# An antibody Fv against a Leucobacter DUF3892 protein

The surface covered by the binder was a β-hairpin of the target, with its turn, the nearby amino terminus and part of a helix. The target was a DUF3892 domain-containing protein from an unclassified Leucobacter, possibly a single domain of it.

Target sequence: MMFEITAVRYGGARKTEQTITRYQLRNPETGVVSEADKETLVEWVDAGTRAYVGDGPDRAWLRVVRSFPNYLRTQADADEKNNLTSLAEF

Starting Fv: VH: QVQLQQSGADLVRPGASVKLSCTASGFTIKNQDMHWVKQRPEQGLEWIGRIDAKNGETKYAPKFQDKATLTADTSSNTAYLQLSSLTSEDTAVYYCGRLYYKFSWGQGTTLTVSS VL: DIVMTQSQKLMSTSVGDRVSITCKASQIVSYFLAWYQQKPGQSPKPLIYLASSRETGVPDRFTGSGSGTDFTLTINNVQSDDLADYFCLQINSVPLTFGAGTKLELK

Here is the predicted structure of the unmutated complex.
């Protein structure tokens, strides 16, 4: 299962990858849009779900960062345009 | 107000083609996946396919692969369903819209294929 | 194709009852299951997404449960406005597939 992350929602004033609380998801195969909270998406990515930011060959994949609580970030080799904090808020 | 206005009811002969339209207001289709669904009273709901209006990429259910063609015109904010080689099996109500999250469907278009 | 089976085509109920409508997938669809309501002459209306999340404006007497292959829509305290067709939709994989529907009517 693969999801494009298309928008984010922050839980507080600071807008960082750690402070994101919800994600808007698009399945690129079905064209169906949904949303998930951070805990759910962390579980999915840990279980092998692939999630990314960006379009086509420029996509940046998400990974789980072990923290209290765990959170998601784009991998280090991603274009800065293709990171979670560059997305629209919803 | 989000709305999807579908073209009016149509009566067509077998063997013809028809192009149904679905015009959005209150949102732009450019960044949307637009879905089409067929409904017959005794056969229920069938997903025809979807189009990514940003780039024109389509996915179809296998039974509609040779029947349906989806297009989108972002300048008119309109999605289209073309049905070819019409038969009585194509008599149905056709819905367009966004499925699942931020759901919105049009009012439906009744297509009747009759001799 | 993933076949979605709603074993009950018609359910008779009374106002105030609790009703459970089931949907089974022929393959695992995880949580990627939605429920829709349709009244005669109207477009389908969304109720539930991700198997258990209510759409905005849907009363809390509608609850969705299940994951994997077995799903249930439960309507508590049925009201006359709830008399409609109910169908599930899997959005796990192409082609998207609907259940055949369950009609809820007064006895």
């Amino acid at each position: 299962m693969m999801f494009e992350i298309t928008a984010v929602r922050y839980g507080g004033a600071r807008k960082t990858e750690q402070t994101i609380t919800r994600y808007q998801l698009r399945n690129p195969e079905t064209g169906v849009v949904s949303e998930a909270d951070k805990e759910t998406l962390v579980e999915w990515v840990d279980a092998g779900t692939r999630a990314y930011v960006g379009d086509g060959p420029d996509r940046a994949w998400l990974r789980v960062v072990r923290s209290f609580p765990n959170y998601l970030r784009t991998q280090a080799d991603a274009d800065e345009k293709n990171n979670l904090t560059s997305l629209a808020e919803f | 107000q989000v709305q999807l206005q579908q073209s009016g009811a149509d009566l067509v002969r077998p063997g013809a083609s028809v192009k149904l339209s679905c015009t959005a207001s209150g949102f732009t289709i450019k960044n949307q996946d637009m879905h089409w669904v067929k409904q017959r009273p005794e056969q229920g709901l069938e997903w025809i396919g979807r189009i990514d209006a940003k780039n024109g990429e389509t996915k179809y259910a296998p039974k509609f692969q040779d029947k349906a063609t989806l297009t989108a015109d972002t300048s008119s904010n309109t999605a289209y369903l073309q049905l070819s080689s019409l038969t009585s099996e194509d008599t149905a109500v056709y819905y367009c819209g966004r499925l699942y999250y931020k759901f919105s469907w049009g009012q439906g278009t009744t297509l009747t294929v009759s001799s | 194709d993933i076949v979605m089976t709603q074993s009950q085509k018609l359910m008779s109920t009374s106002v105030g009852d609790r009703v459970s409508i089931t949907c089974k997938a022929s393959q695992i669809v995880s949580y990627f299951l939605a429920w829709y309501q349709q009244k005669p002459g109207q477009s389908p209306k969304p109720l539930i997404y991700l198997a258990s999340s209510r759409e905005t404006g849907v009363p809390d007497r509608f609850t969705g449960s299940g994951s994997g292959t077995d799903f249930t829509l439960t309507i508590n305290n049925v009201q006359s406005d709830d008399l409609a067709d109910y169908f599930c939709l899997q959005i796990n994989s192409v082609p998207l597939t609907f259940g055949a529907g369950t009609k809820l009517e007064l006895k």

All structures and binding changes here came from computational prediction, with nothing measured at the bench. Heavy and light chain residues carry the prefixes H: and L:, target residues carry none, and numbering is sequential along each chain. Each variant was built on, and compared with, the current lead, initially the starting Fv.

## H:L99I and L:Y31F

With H:L99I and L:Y31F, the modelled interaction got stronger. In CDR-H3, H:Leu99 had only grazed Val32, whereas isoleucine sat against it and made a main-chain hydrogen bond with Val33. A β-branched residue favors extended backbone, which may have suited pairing with this strand. In CDR-L1, L:Tyr31 had touched Trp44, but phenylalanine found no consistent partner in this model. Both substitutions entered the current lead.

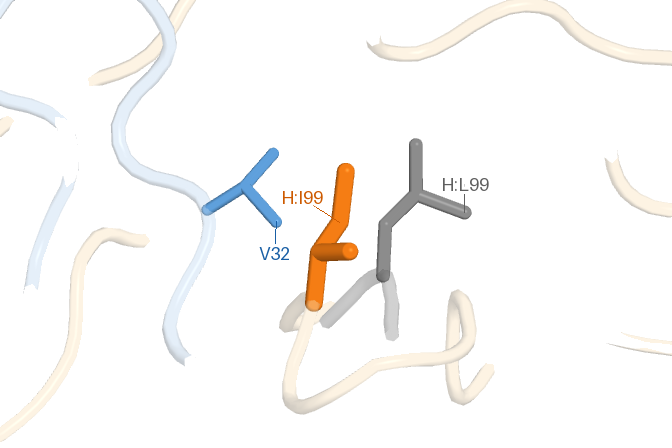
H:L99I beside Val32, with the old side chain in gray, the new one in orange and the target in blue. Only one of the repeated predictions is pictured each time, with dashes for its possible hydrogen bonds; a bond that most other predictions lack is treated as absent in the text.

## L:S30Y and L:S93G

Computed binding went up with L:S30Y and L:S93G. L:Ser30 had made no lasting contact, while tyrosine reached Met1, whose flexible thioether suits an aromatic neighbor. Position L:93 in CDR-L3 only brushed Thr30 either way. The new ring was the likelier contributor, though it was not tested alone, and both changes were kept.

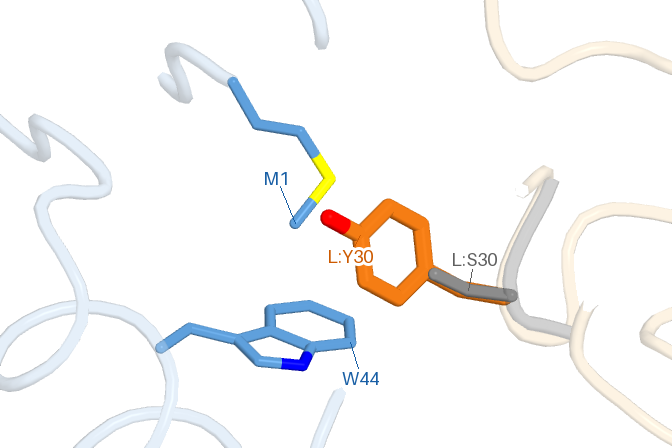
L:S30Y near Met1 and Trp44, with the old binder laid onto the new pose.

## H:Q32V and H:I99W

The variant carrying H:Q32V and H:I99W was predicted to bind much more weakly. Tryptophan still met Val32 but lost the main-chain bond to Val33, perhaps because its bulk disturbed the strand pairing. In CDR-H1, valine gave up H:Gln32's faint contact with Val33.

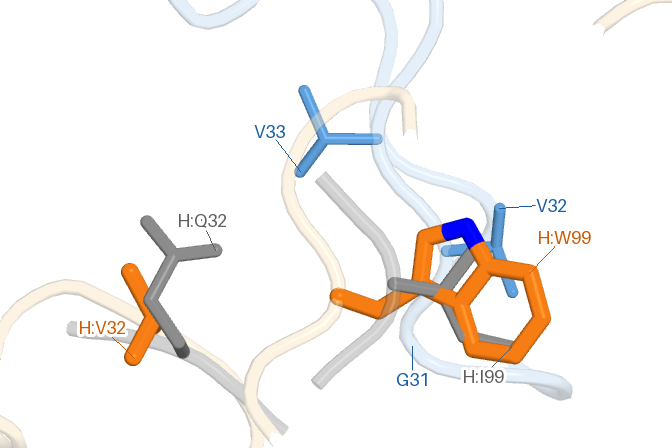
H:I99W and H:Q32V with Gly31, Val32 and Val33.

## H:D33N, H:Y101H, L:Y30K and L:N92D

Combining H:D33N, H:Y101H, L:Y30K and L:N92D sent computed binding sharply down. The complex could not be modelled reliably, leaving the new contacts unknown. The substitutions removed the charge that paired H:Asp33 with Arg26, the tyrosine that hydrogen-bonded to Gln24 and Glu35, and the ring against Met1. L:Asn92 had been only marginally involved.

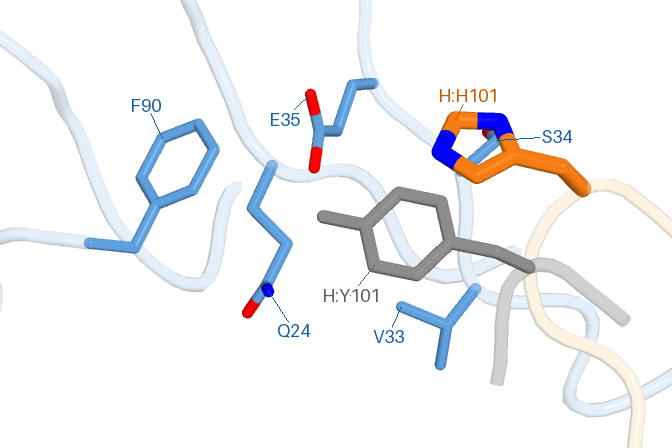
H:Y101H with Gln24, Val33, Ser34, Glu35 and Phe90.

## L:Y30D and L:F32W

The CDR-L1 pair L:Y30D and L:F32W was predicted to be very harmful. Aspartate abandoned Met1, a poor partner for a carboxylate. Tryptophan kept L:Phe32's contacts with Phe3 and Trp44 and added Met1, but H:Ile99 lost its hold on Val32 and Val33, and H:Tyr100 its hydrogen bond to Gln24. The larger ring may have unsettled the fit of CDR-H3.

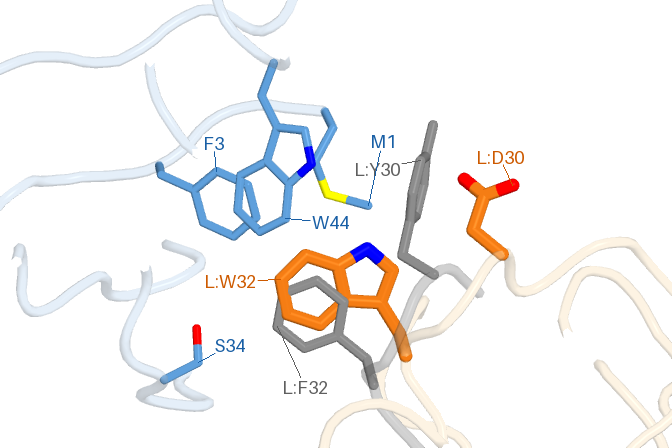
L:F32W and L:Y30D among Met1, Phe3, Ser34 and Trp44.

## H:H35R, H:R50K, L:F31Y and L:I91L

The modelled interaction became far weaker with H:H35R, H:R50K, L:F31Y and L:I91L. In CDR-H2, H:Arg50 had hydrogen-bonded to the backbone of Pro28 and Glu29; lysine, lacking the broad guanidinium group, scarcely reached Glu29. H:Arg35 and L:Leu91 bonded to Thr30, and the contacts of L:31 with Trp44 and L:91 with Val32 survived. However, the Fv moved on the target, and H:Asp33 and H:Asp52 lost their salt bridges to Arg26, which probably outweighed the gains.

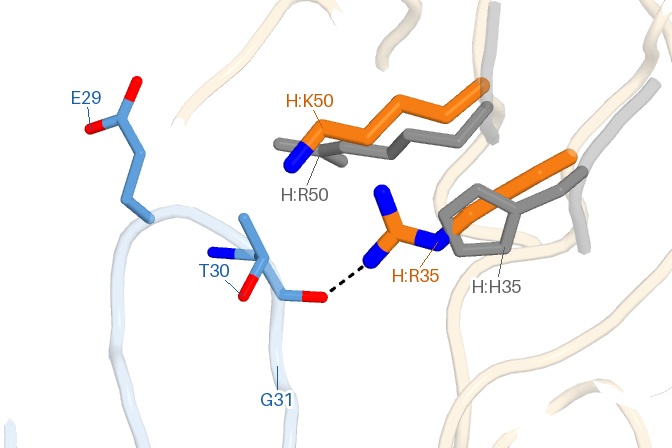
H:R50K and H:H35R near Glu29, Thr30 and Gly31, with the old binder superimposed on the new pose.

## H:D52P, H:Y100S, H:Y101T and L:F31D

Together, H:D52P, H:Y100S, H:Y101T and L:F31D were predicted to weaken binding greatly. Proline gave up a salt bridge to Arg26, and aspartate left Trp44. H:Ser100 made a main-chain bond to Val33, but the small replacements for the tyrosines no longer bonded to Gln24 or Glu35, presumably for lack of reach. The binder also settled in a different position.

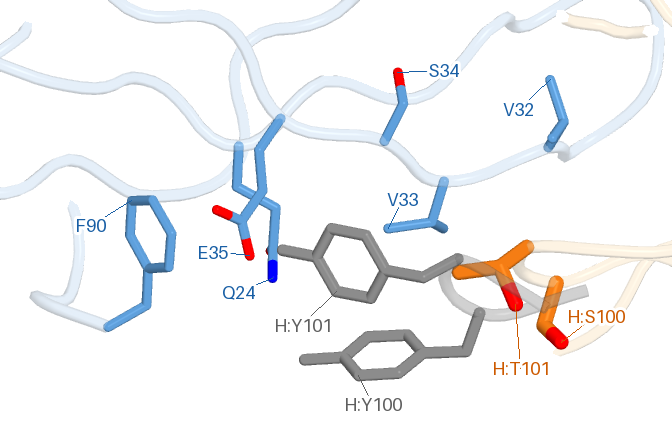
H:Y101T and H:Y100S with Gln24, the Val32–Glu35 strand and Phe90.

## H:D52N, L:I91L, L:N92L and L:G93D

The variant with H:D52N, L:I91L, L:N92L and L:G93D was predicted to bind more tightly. L:Asn92 had skimmed Met1, Asn27 and Thr30; leucine rested against Met1 and hydrogen-bonded through its backbone to Asn27. L:Leu91 kept the Val32 contact, L:Asp93 stayed peripheral, and L:Phe31 gained Ala36. Better nonpolar packing may have offset the Arg26 salt bridge lost at H:52. All four were carried forward.

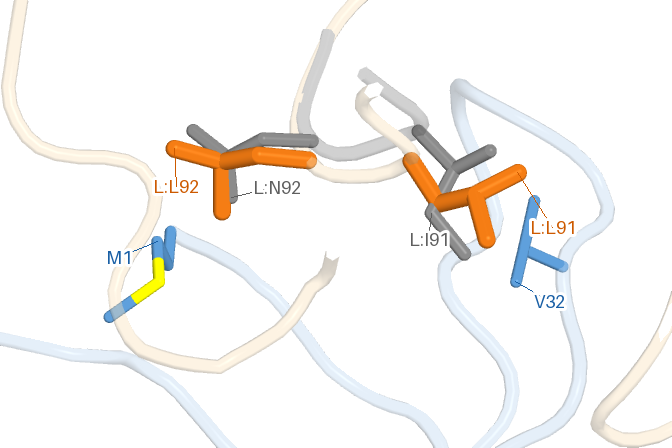
L:N92L and L:I91L with Met1 and Val32.

## H:H35T, H:K59R, H:I99T and H:Y101R

Computed binding fell steeply with H:H35T, H:K59R, H:I99T and H:Y101R. Threonine lost the hydrogen bond from H:His35 to the Gly31 backbone, while H:Arg59 preserved the salt bridge to Glu29. H:Thr99 touched Val32 without bonding to Val33, so β-branching alone seemed insufficient. H:Arg101 formed a salt bridge with Glu35 but gave up Gln24 and Ser34.

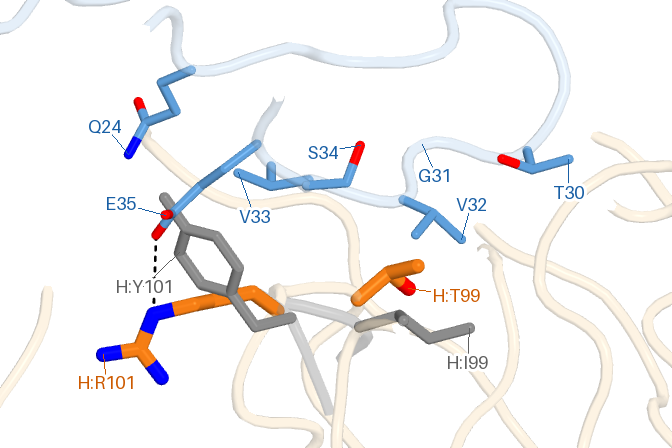
H:Y101R and H:I99T with Gln24 and the stretch from Thr30 to Glu35.

## H:N52Y, H:Y100F, H:Y101S and L:L92W

Introducing H:N52Y, H:Y100F, H:Y101S and L:L92W made the modelled interaction much weaker. H:Tyr52 gained contact with Arg26, but H:Phe100, although still against Val33, had no hydroxyl for Gln24, and H:Ser101 retained only a slight touch on Glu35. L:Trp92 stayed on Met1 without the Asn27 bond, and L:Tyr30 lost Met1 and Trp44, possibly through crowding.

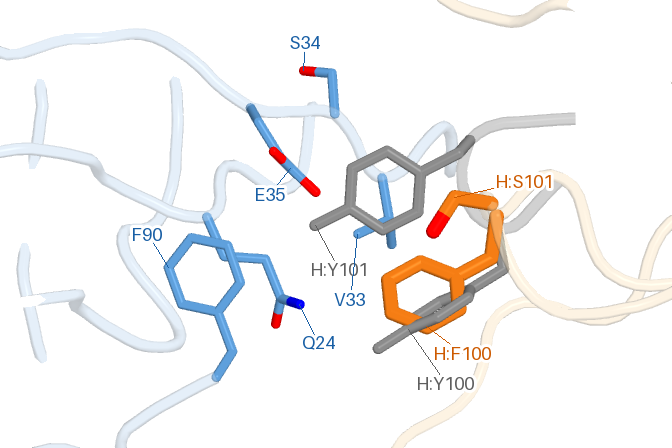
H:Y101S and H:Y100F near Gln24, Val33, Ser34, Glu35 and Phe90.

## H:Y101S and L:L50W

With H:Y101S and L:L50W, computed binding went down. Serine kept the main-chain bond to Val33 but lost the tyrosine's contacts with Gln24, Ser34 and Glu35. In CDR-L2, tryptophan covered Ser34 and Glu35, which leucine had hardly reached, perhaps compensating in part. L:Tyr30 again came away from Met1 and Trp44.

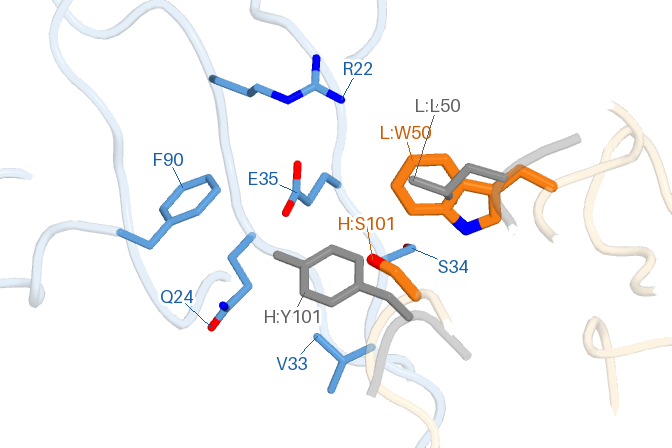
H:Y101S and L:L50W with Arg22, Gln24, Val33 to Glu35 and Phe90.

## H:Q32D and L:V94R

H:Q32D with L:V94R was predicted to be strongly harmful. Position H:32 had no regular partner before or after. L:Val94 had rested on Thr30, whereas arginine made a salt bridge and a hydrogen bond with Glu29. Meanwhile H:His35 switched from Gly31 to Thr30 and H:Arg50 lost its bond to Pro28, suggesting that the new ion pair disrupted the grip on the turn.

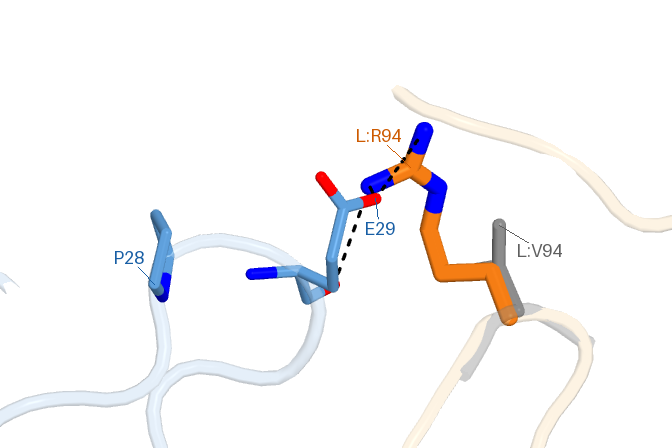
L:V94R beside Pro28 and Glu29, with the old binder overlaid on the new pose.

## H:N52D, H:I99E, L:L91T and L:D93S

The set H:N52D, H:I99E, L:L91T and L:D93S was predicted to bind far more weakly. No trustworthy arrangement emerged. H:Ile99 and L:Leu91 had both lain against Val32, so placing charged and polar groups there was a plausible cause. The other two positions had made only glancing contacts, and H:Asp52 had been present in earlier leads.

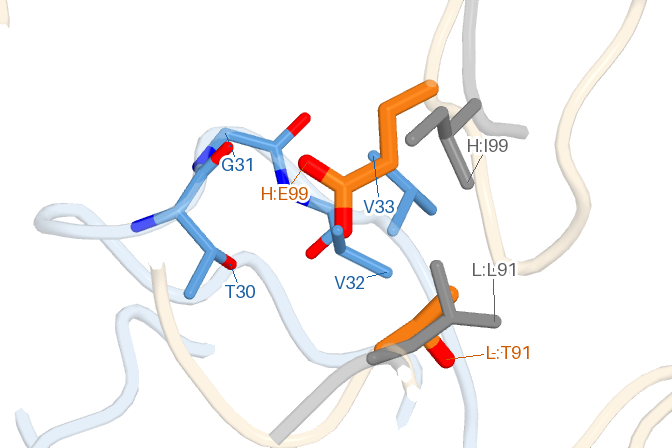
H:I99E and L:L91T by Thr30 to Val33, with the variant laid onto the earlier design's pose.

## H:Y100L, H:Y101Q, L:Y30E and L:L91K

A large drop in computed binding followed H:Y100L, H:Y101Q, L:Y30E and L:L91K. H:Leu100 still touched Val33 and H:Gln101 touched Glu35, but the hydrogen bonds of both tyrosines were gone. Glutamate left Met1 and Trp44. Lysine remained against Val32, probably at the cost of bringing a charge into nonpolar surroundings.

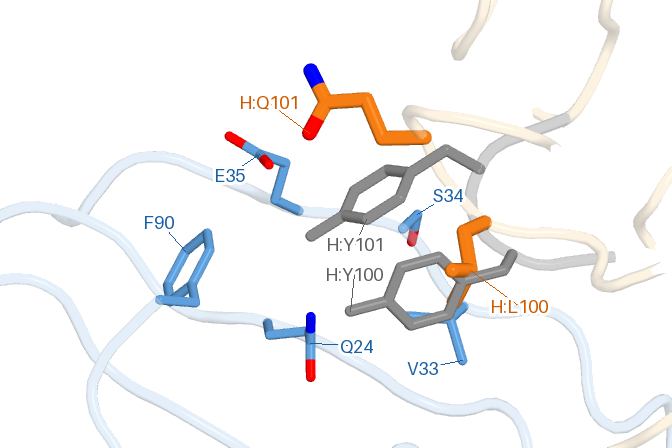
H:Y101Q and H:Y100L with Gln24, Val33, Ser34, Glu35 and Phe90.

## H:D33N, H:R50L, H:Y100R and L:Y30W

The modelled interaction weakened greatly with H:D33N, H:R50L, H:Y100R and L:Y30W. The placement was too uncertain to read contacts from. Asparagine lacked the charge to pair with Arg26, and leucine could not supply H:Arg50's hydrogen bonds to the turn. The tyrosines against Val33 and Met1 were replaced too, so no single cause could be assigned.

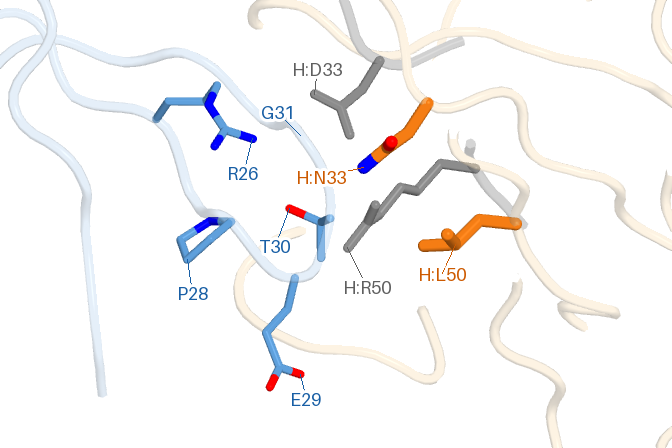
H:R50L and H:D33N with Arg26 and the Pro28–Gly31 turn.

## L:F31L and L:L92S

The variant bearing L:F31L and L:L92S was predicted to bind much less tightly. L:Phe31 had spanned Ala36, Thr40 and Trp44, and leucine held none of them. Serine kept the backbone bond to Asn27 but lost Met1, and H:His35 lost its bond to Gly31. The missing nonpolar contacts probably mattered.

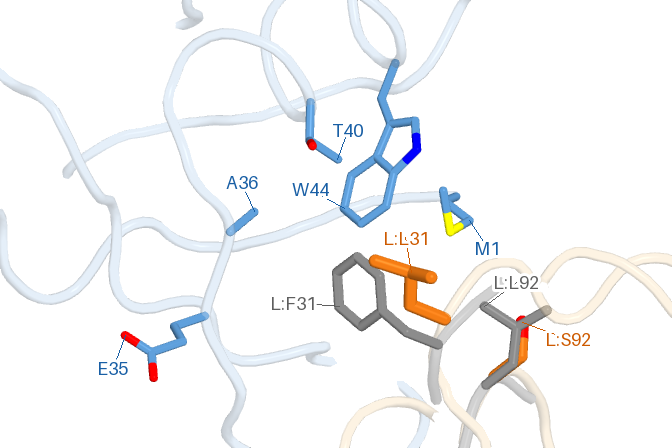
L:L92S and L:F31L with Met1, Glu35, Ala36, Thr40 and Trp44.

## H:K54S and L:F32P

Computed binding dropped heavily with H:K54S and L:F32P. Serine lost the salt bridge from H:Lys54 to Asp55. Proline touched Val32 in place of Phe3, Ser34 and Trp44, and may also have reshaped CDR-L1. The bonds from H:His35 to Gly31 and H:Arg50 to Pro28 disappeared as well.

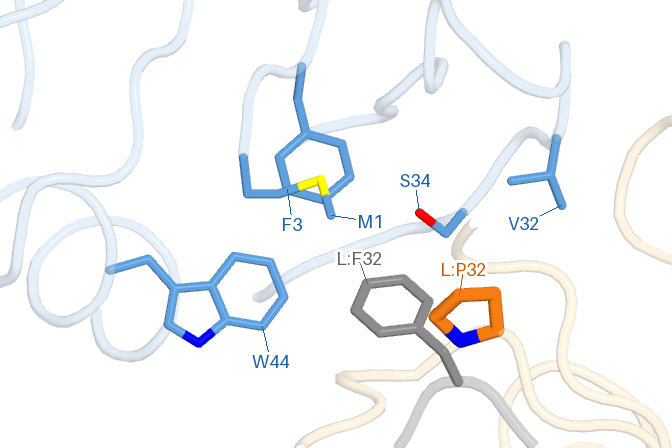
L:F32P among Met1, Phe3, Val32, Ser34 and Trp44.

## The resulting design

The best design carried H:D52N, H:L99I, L:S30Y, L:Y31F, L:I91L, L:N92L and L:S93D, the last by way of glycine. It was predicted to bind far more tightly than the starting Fv, with a confidently modelled interface.

Its sequence: VH: QVQLQQSGADLVRPGASVKLSCTASGFTIKNQDMHWVKQRPEQGLEWIGRINAKNGETKYAPKFQDKATLTADTSSNTAYLQLSSLTSEDTAVYYCGRIYYKFSWGQGTTLTVSS VL: DIVMTQSQKLMSTSVGDRVSITCKASQIVYFFLAWYQQKPGQSPKPLIYLASSRETGVPDRFTGSGSGTDFTLTINNVQSDDLADYFCLQLLDVPLTFGAGTKLELK

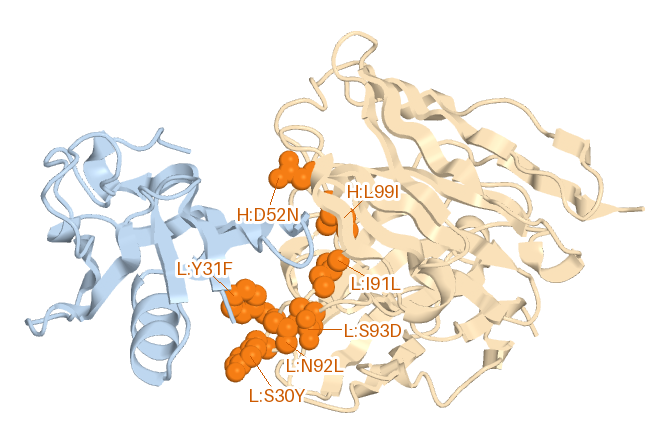
The whole final complex, with the target in pale blue, the binder in pale orange and side chains that differ from the start as orange spheres.

## What the predictions favor at this surface

Since substitutions always came in groups, the preferences at single positions are inferences. Along the exposed strand, the predictions favored isoleucine at H:99, against Val32 and main-chain bonded to Val33, with an aliphatic residue at L:91. Tyrosines at H:100 and H:101 combined packing with hydrogen bonds to Gln24 and, for H:101, Glu35.

Around the turn, they favored H:His35 and H:Arg50 as hydrogen-bond partners for the backbone, with L:Val94 and L:Leu96 against Thr30. Complementary charges completed this side: H:Asp33 with Arg26, H:Lys54 with Asp55 and H:Lys59 with Glu29. The salt bridge from H:52 appeared dispensable.

The patch around Met1, Phe3 and Trp44 was best served by tyrosine at L:30, phenylalanines at L:31 and L:32, and leucine at L:92. The predictions argued against putting charges on this patch or against Val32, shrinking the aromatic residues, introducing tryptophan at H:99, L:32 or L:92, and gaining a salt bridge at the expense of existing packing and hydrogen bonds.